Side-chain variants of a minibinder against a DUF4384 protein

The target was a DUF4384 domain-containing protein from Pseudomonadota.

Target sequence: MKHAPLALLLVVAGCAAAPPPKPAAAPPPPPPPPGLGRLIGQSAAGVTALLGAASLDRSEGPARQMQFIRPPCVLDVFLYPATSGAVVVRTAAARKPDGSRMDPGTCLGLIVPARPF

Starting binder: GSPRAARFRRLLRRPTPDAANRMIMIALRLSPRDKRELRREVRRVKRRARRAGARRSILDSLRDVLDALARP

Modelled complex:
Amino acid sequence: MKHAPLALLLVVAGCAAAPPPKPAAAPPPPPPPPGLGRLIGQSAAGVTALLGAASLDRSEGPARQMQFIRPPCVLDVFLYPATSGAVVVRTAAARKPDGSRMDPGTCLGLIVPARPF
Amino acid sequence: GSPRAARFRRLLRRPTPDAANRMIMIALRLSPRDKRELRREVRRVKRRARRAGARRSILDSLRDVLDALARP
Repeated sequence: MKHAPLALLLVVAGCAAAPPPKPAAAPPPPPPPPGLGRLIGQSAAGVTALLGAASLDRSEGPARQMQFIRPPCVLDVFLYPATSGAVVVRTAAARKPDGSRMDPGTCLGLIVPARPF
Repeated sequence: GSPRAARFRRLLRRPTPDAANRMIMIALRLSPRDKRELRREVRRVKRRARRAGARRSILDSLRDVLDALARP
């Protein structure tokens, strides 16, 4: 049996030269600090100076919770001794009035008293 | 495990908002090993709830906080 050779040559690959390599984009910057930069590391006095009196303030052993019930949201601030021994804010959590999850940095921004400007 | 881990697990069976806050205060006191173990349990409970068609906002909040506490 004779098969005519199928003269299928490599037609030009339409991908000519790739554009010159750009410098590799720098790794994406780290995410911005959470909106909690004004809280993390603060003492309880610093939290009170920023947010006023806590609606609930309780301890469980060395851990402390200061809760701020406000019209836009509820912010829970959690404090614990640092390596230095100073009791400072370690983390926070927030919820909307309906109980659903909310970003605690967003909640903080809503409940910090506005500057008088 | 430890008594703190046992208390955490009891609260995880019915995670009201108050229970979640107590669980966070317990987690601040846990060893790194117990923290890892209980983080895995919260993830499992969250996945089971979602497969059953239930989404629990408080489990989302709890998971976010436990992840934040695990970072160096």

Every structure and every verdict on binding here came from a computed prediction of the interface, not from measurement.

The first variant changed Leu28 to Val in the binder's second helix, and was likely a far poorer binder than the starting design. Leucine had rested against target Ala63, Tyr80 and Arg90. Valine reached only Tyr80 and the binder shifted, suggesting that it was too short for this site.

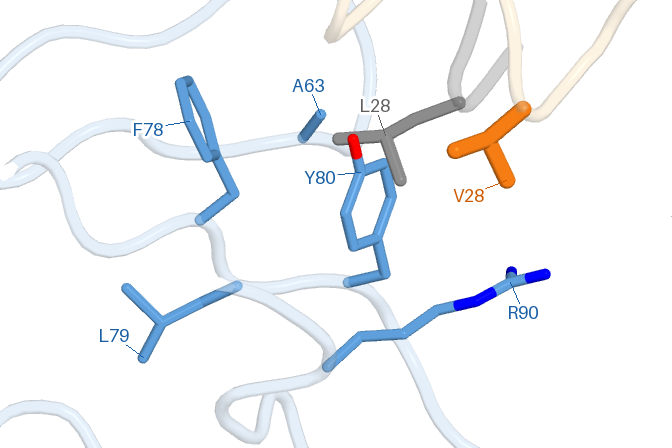
Leu28 to Val near target Ala63, Tyr80 and Arg90, with the old side chain gray, the new one orange and target residues blue. Here and below, any dashes link polar atoms that lie close in one sampled model; only those that persist from model to model count as bonds in the text.

With Asp60 to Tyr in the fourth helix, predicted binding fell. The ring kept aspartate's contact with target Arg101 and added Gly99 and Ser100, but the wider contact may not have made up for losing a negative charge beside the arginine.

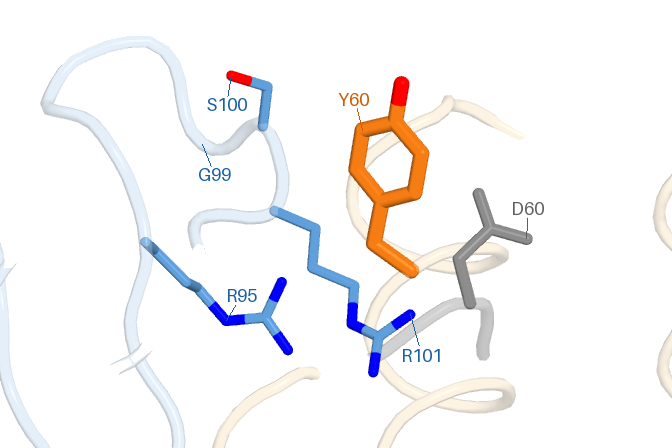
Asp60 to Tyr near target Gly99, Ser100 and Arg101, with the old binder laid onto the new pose.

With Ser61 to Ala and Val65 to His, both in the fourth helix, the modelled affinity dropped. Position 61 still touched target Arg101. Where valine had only met target Thr91, histidine hydrogen-bonded to it and to the Ala92 backbone. Binder Asn21, Arg22 and Asp60 each lost a contact, however, and neither edit could be blamed alone.

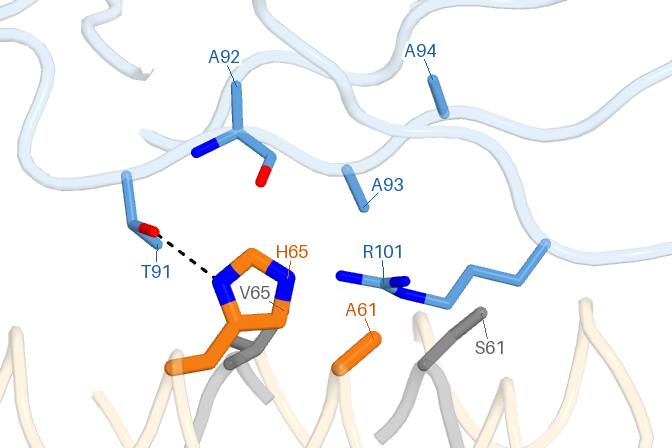
Ser61 to Ala and Val65 to His near target Thr91, Ala92 and Arg101.

Met25 to Asn in the second helix gave what was likely a much poorer binder. Methionine had lain across target Arg58, Glu60, Ala63, Gln65 and Phe78, whereas the variant could not be placed reliably. A short polar amide probably could not cover this stretch of strands.

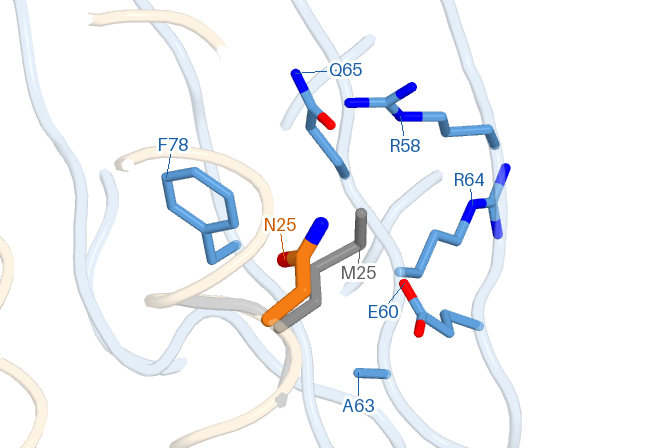
Met25 to Asn, laid onto the earlier pose, near target Ala63, Gln65 and Phe78.

With Leu69 to Ser in the fourth helix, computed binding fell steeply. Leucine had leaned on target Arg90 and Thr91, and with serine no dependable arrangement emerged. The lost nonpolar bulk may have supported the interface, the binder's own fold, or both.

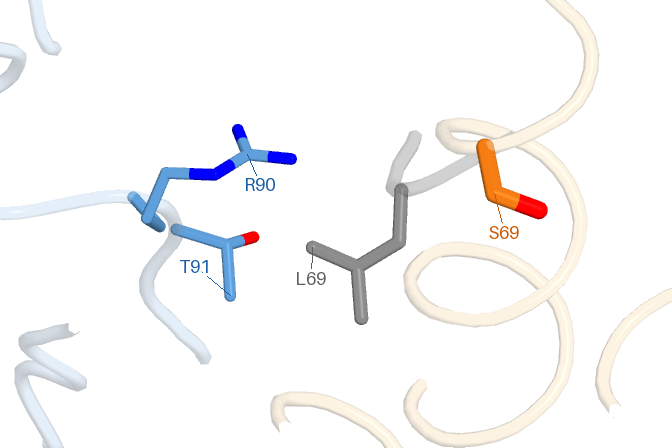
Leu69 to Ser, laid onto the earlier pose, near target Arg90 and Thr91.

With Arg63 to Asp, the binder's predicted affinity rose. This fourth-helix arginine had made no lasting target contact, while aspartate settled against target Arg101, plausibly favored by the opposite charge. Binder Asp60 also gained a hydrogen bond to the Arg101 backbone, and binder Ser61 one to target Arg95. This variant replaced the start as the current lead.

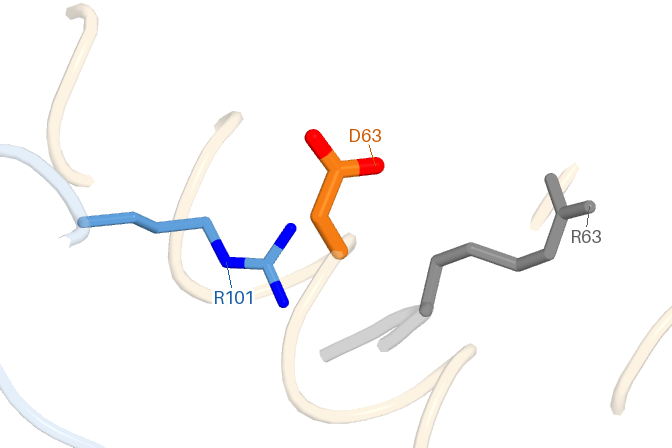
Arg63 to Asp beside target Arg101.

Arg71 to Leu, in the binder's terminal loop, likely made a better binder than the current lead. Both side chains lay against target Thr91, so the contacts alone did not explain the gain. Leucine may have suited the threonine's methyl group while removing a positive charge near target Arg90. The edit was carried forward with Asp63.

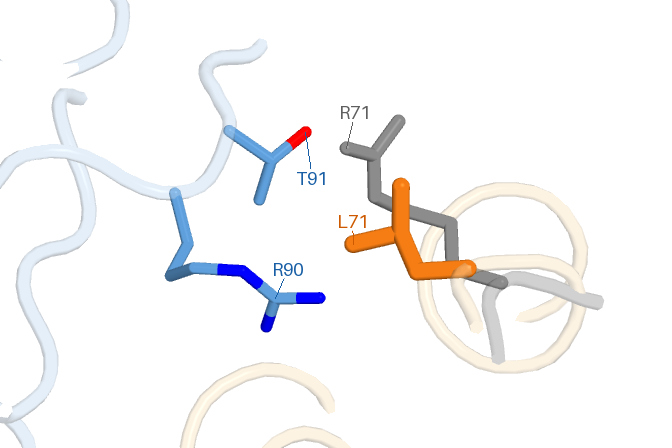
Arg71 to Leu near target Arg90 and Thr91.

With Asp18 to Ala and Leu71 to Glu in place, expected binding fell sharply. Alanine gave up the second helix's salt bridge to target Arg58, and glutamate only grazed target Arg90 and Thr91, where leucine had packed against the threonine. Either loss could have mattered.

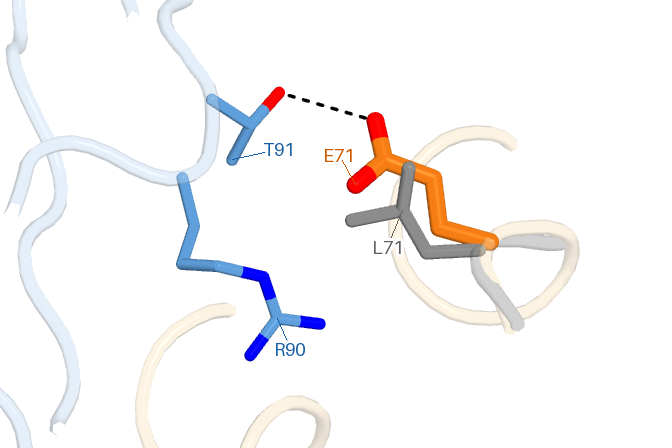
Leu71 to Glu near target Arg90 and Thr91.

With Met25 to His, the modelled affinity dropped far below that of the current lead. Methionine had spanned target Glu60, Ala63, Arg64, Gln65 and Phe78, but histidine yielded no trustworthy placement. A rigid polar ring seemed a poor substitute for a flexible nonpolar chain.

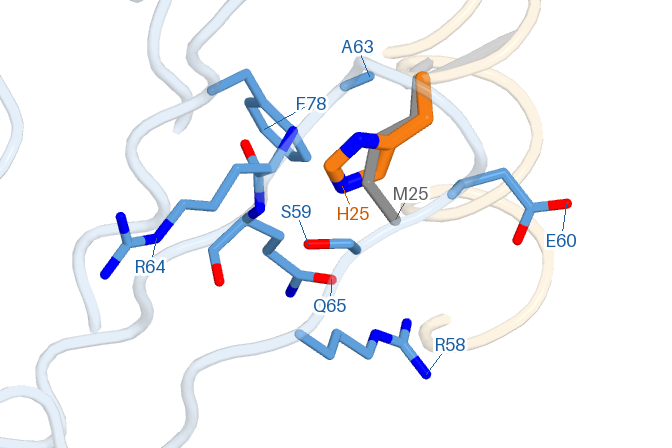
Met25 to His, laid onto the earlier pose, near target Ala63, Gln65 and Phe78.

Pro72 to Gln at the binder's last residue left it likely on par with the current lead. The hydrogen bond to target Arg90 persisted, presumably because it came from the binder's backbone and needed no particular side chain. Proline was retained.

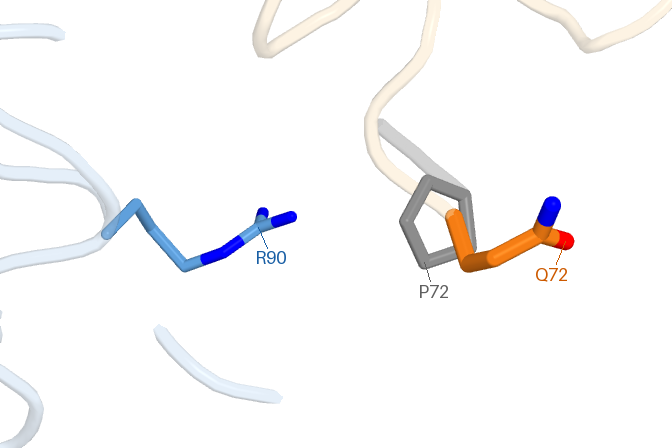
Pro72 to Gln beside target Arg90.

With Leu71 to His in place, predicted binding declined. Histidine scarcely reached target Thr91, against which leucine had packed. This single edit supported the inference that position 71 preferred an aliphatic side chain, and that its role went beyond avoiding a positive charge.

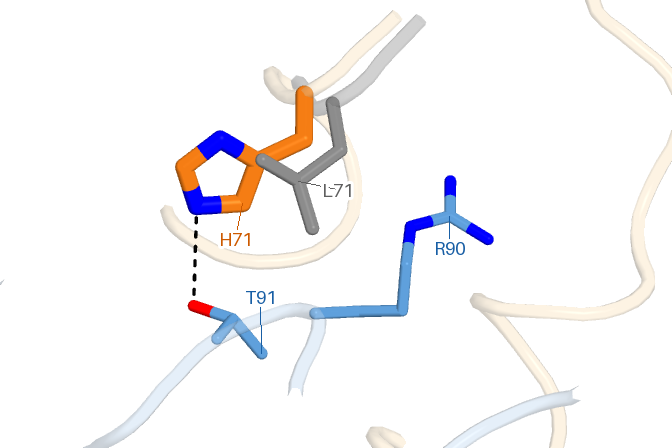
Leu71 to His near target Arg90 and Thr91.

With Arg29 to Gly and Asp64 to Asn, the computed affinity increased. In the second helix, arginine had touched target Pro62 and Tyr80, while glycine only brushed Tyr80. In the fourth, position 64 traded salt bridges with target Arg95 and Arg101 for a hydrogen bond to Arg101 and contact with Ala93. These exchanges did not readily explain the gain, and neither edit was tested alone. Both entered the current lead.

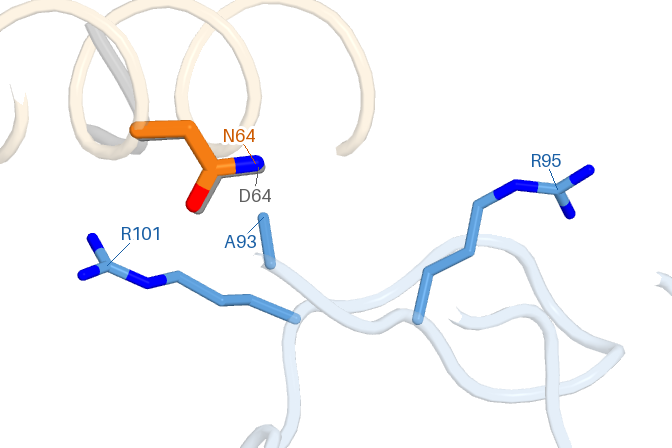
Asp64 to Asn near target Ala93, Arg95 and Arg101.

Ile24 to Met with Leu28 to Glu, both in the second helix, likely produced a poorer binder. Methionine kept isoleucine's contact with target Phe78, and glutamate stayed against target Tyr80 while forming a salt bridge with Arg90. Binder Leu71, however, came away from target Thr91. The charge pair may not have replaced leucine's nonpolar packing, though the two edits could not be separated.

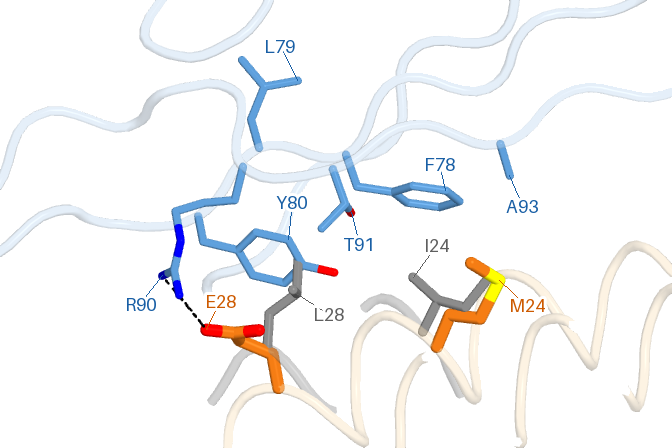
Ile24 to Met and Leu28 to Glu near target Phe78, Tyr80 and Arg90.

With Asn21 to Met in the second helix, modelled binding stayed level. Methionine touched target Gln65 and Phe78, as asparagine had, and also reached Asp76. The added reach brought no evident benefit, and the edit was not kept.

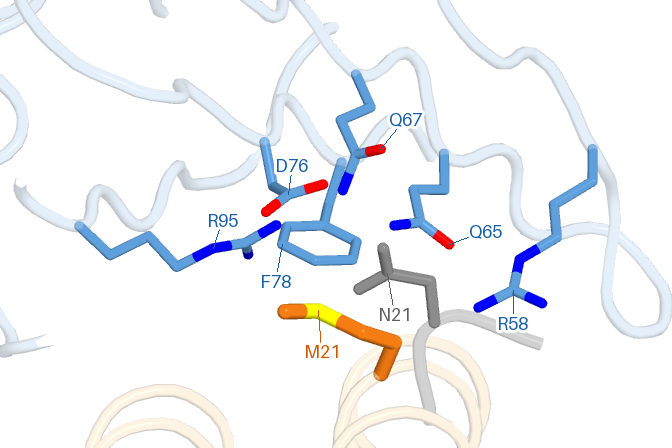
Asn21 to Met near target Gln65, Asp76 and Phe78.

With Ser57 to Gln in the fourth helix, the expected affinity stayed where it was. Serine had skimmed target Gly99, and glutamine made only glancing contact with it and Arg95, as suited a position at the rim of the interface. Serine remained.

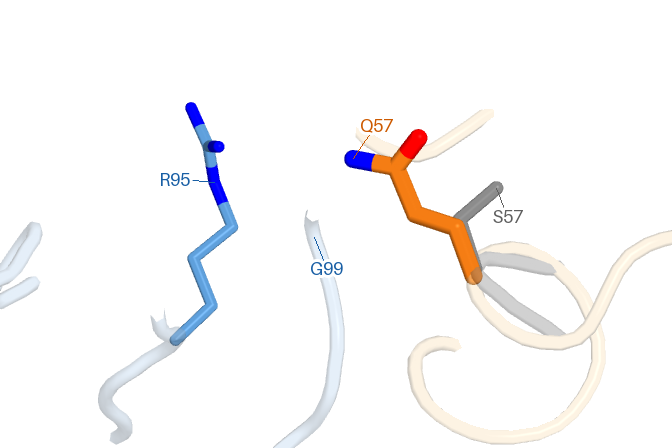
Ser57 to Gln near target Arg95 and Gly99.

Arg7 to Ala in the first helix gave a binder that likely matched the current lead. The salt bridge to target Glu60 disappeared, perhaps cheaply because binder Arg22 also paired with that glutamate. The edit was not carried forward.

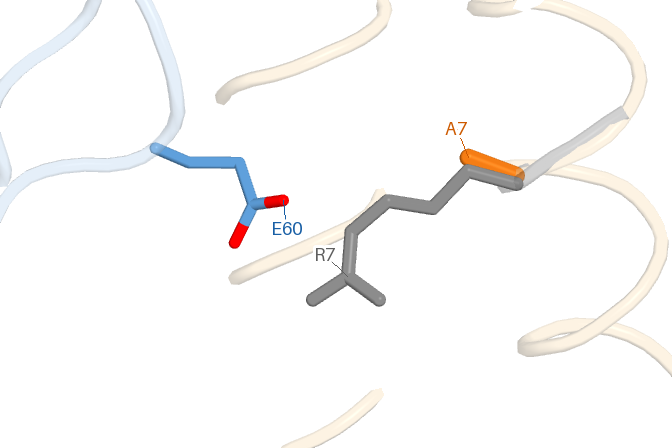
Arg7 to Ala near target Glu60.

With Asp60 to Glu in place, predicted binding held steady. Glutamate preserved the hydrogen bond to the backbone of target Arg101 and added contact with Ser100. Set beside the tyrosine result, this suggested that an acid of either length suited the position. Aspartate stayed.

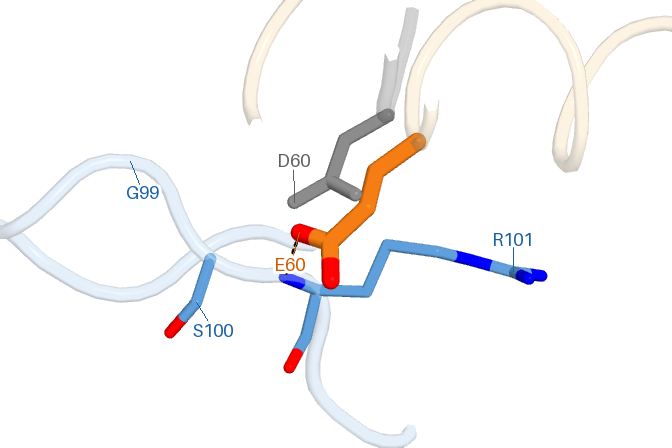
Asp60 to Glu near target Ser100 and Arg101.

With Asn21 to Ala, the computed affinity was essentially unchanged, and asparagine was retained. Alanine still met target Phe78 but no longer Gln65. Since methionine had also been neutral, side-chain size appeared to matter little here.

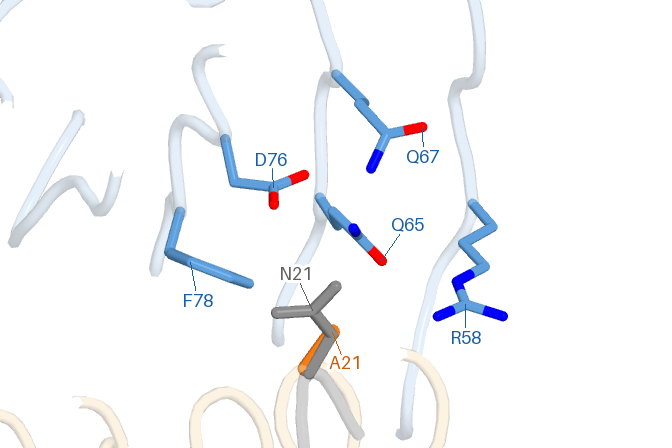
Asn21 to Ala near target Gln65 and Phe78.

Met25 to Tyr likely made a far poorer binder than the current lead. Tyrosine kept contact with target Glu60, Ala63 and Phe78 and hydrogen-bonded to Gln65, but lost Ser59 and Arg64. Binder Asn21 also parted from target Gln65 and Phe78, so the bulky ring may have kept the helix from seating closely.

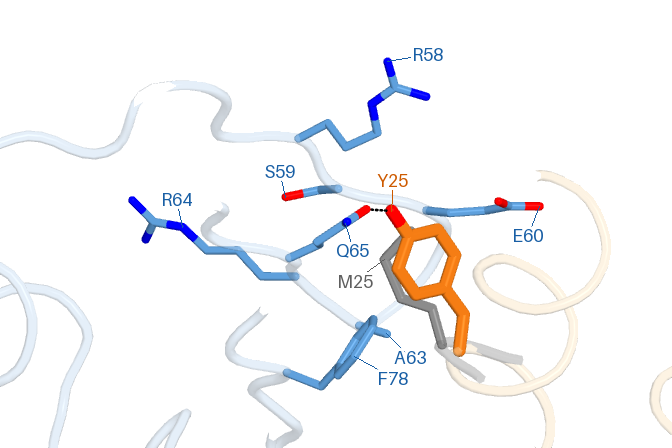
Met25 to Tyr near target Glu60, Ala63, Gln65 and Phe78.

The best design overall carried Arg29 to Gly, Arg63 to Asp, Asp64 to Asn and Arg71 to Leu. It was predicted to bind far better than the start, with a confidently modelled interface.

Final binder: GSPRAARFRRLLRRPTPDAANRMIMIALGLSPRDKRELRREVRRVKRRARRAGARRSILDSLDNVLDALALP

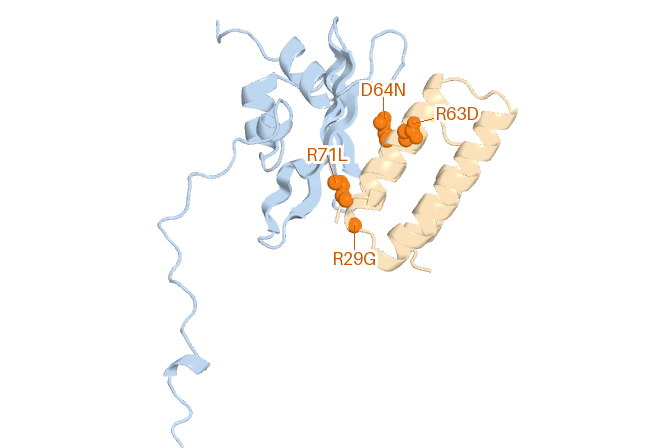
The final complex, with the target pale blue, the binder pale orange and side chains that differ from the start as orange spheres.

The predictions favored nonpolar side chains from the binder's second helix against the target's strands: a flexible methionine at 25 over target Ala63, Gln65 and Phe78, and leucine at 28 against target Tyr80 and Arg90. They also favored leucine at binder positions 69 and 71, the latter beside target Thr91. Target Arg101 was best served by an acidic and polar group of binder residues, Asp60, Asp63, Asn64 and Asp67, although Asp67 was never varied and Asn64 arrived only with Gly29. Binder Asp18 seemed worth keeping opposite target Arg58, on the evidence of a paired edit.

Binder positions 7, 21, 57 and 72 tolerated the substitutions tried. The predictions disfavored polar or aromatic replacements at 25, smaller side chains at 28 and 69, tyrosine at 60, and charged or polar residues at 71. A new hydrogen bond or salt bridge did not by itself mean better predicted binding, particularly where existing packing was lost.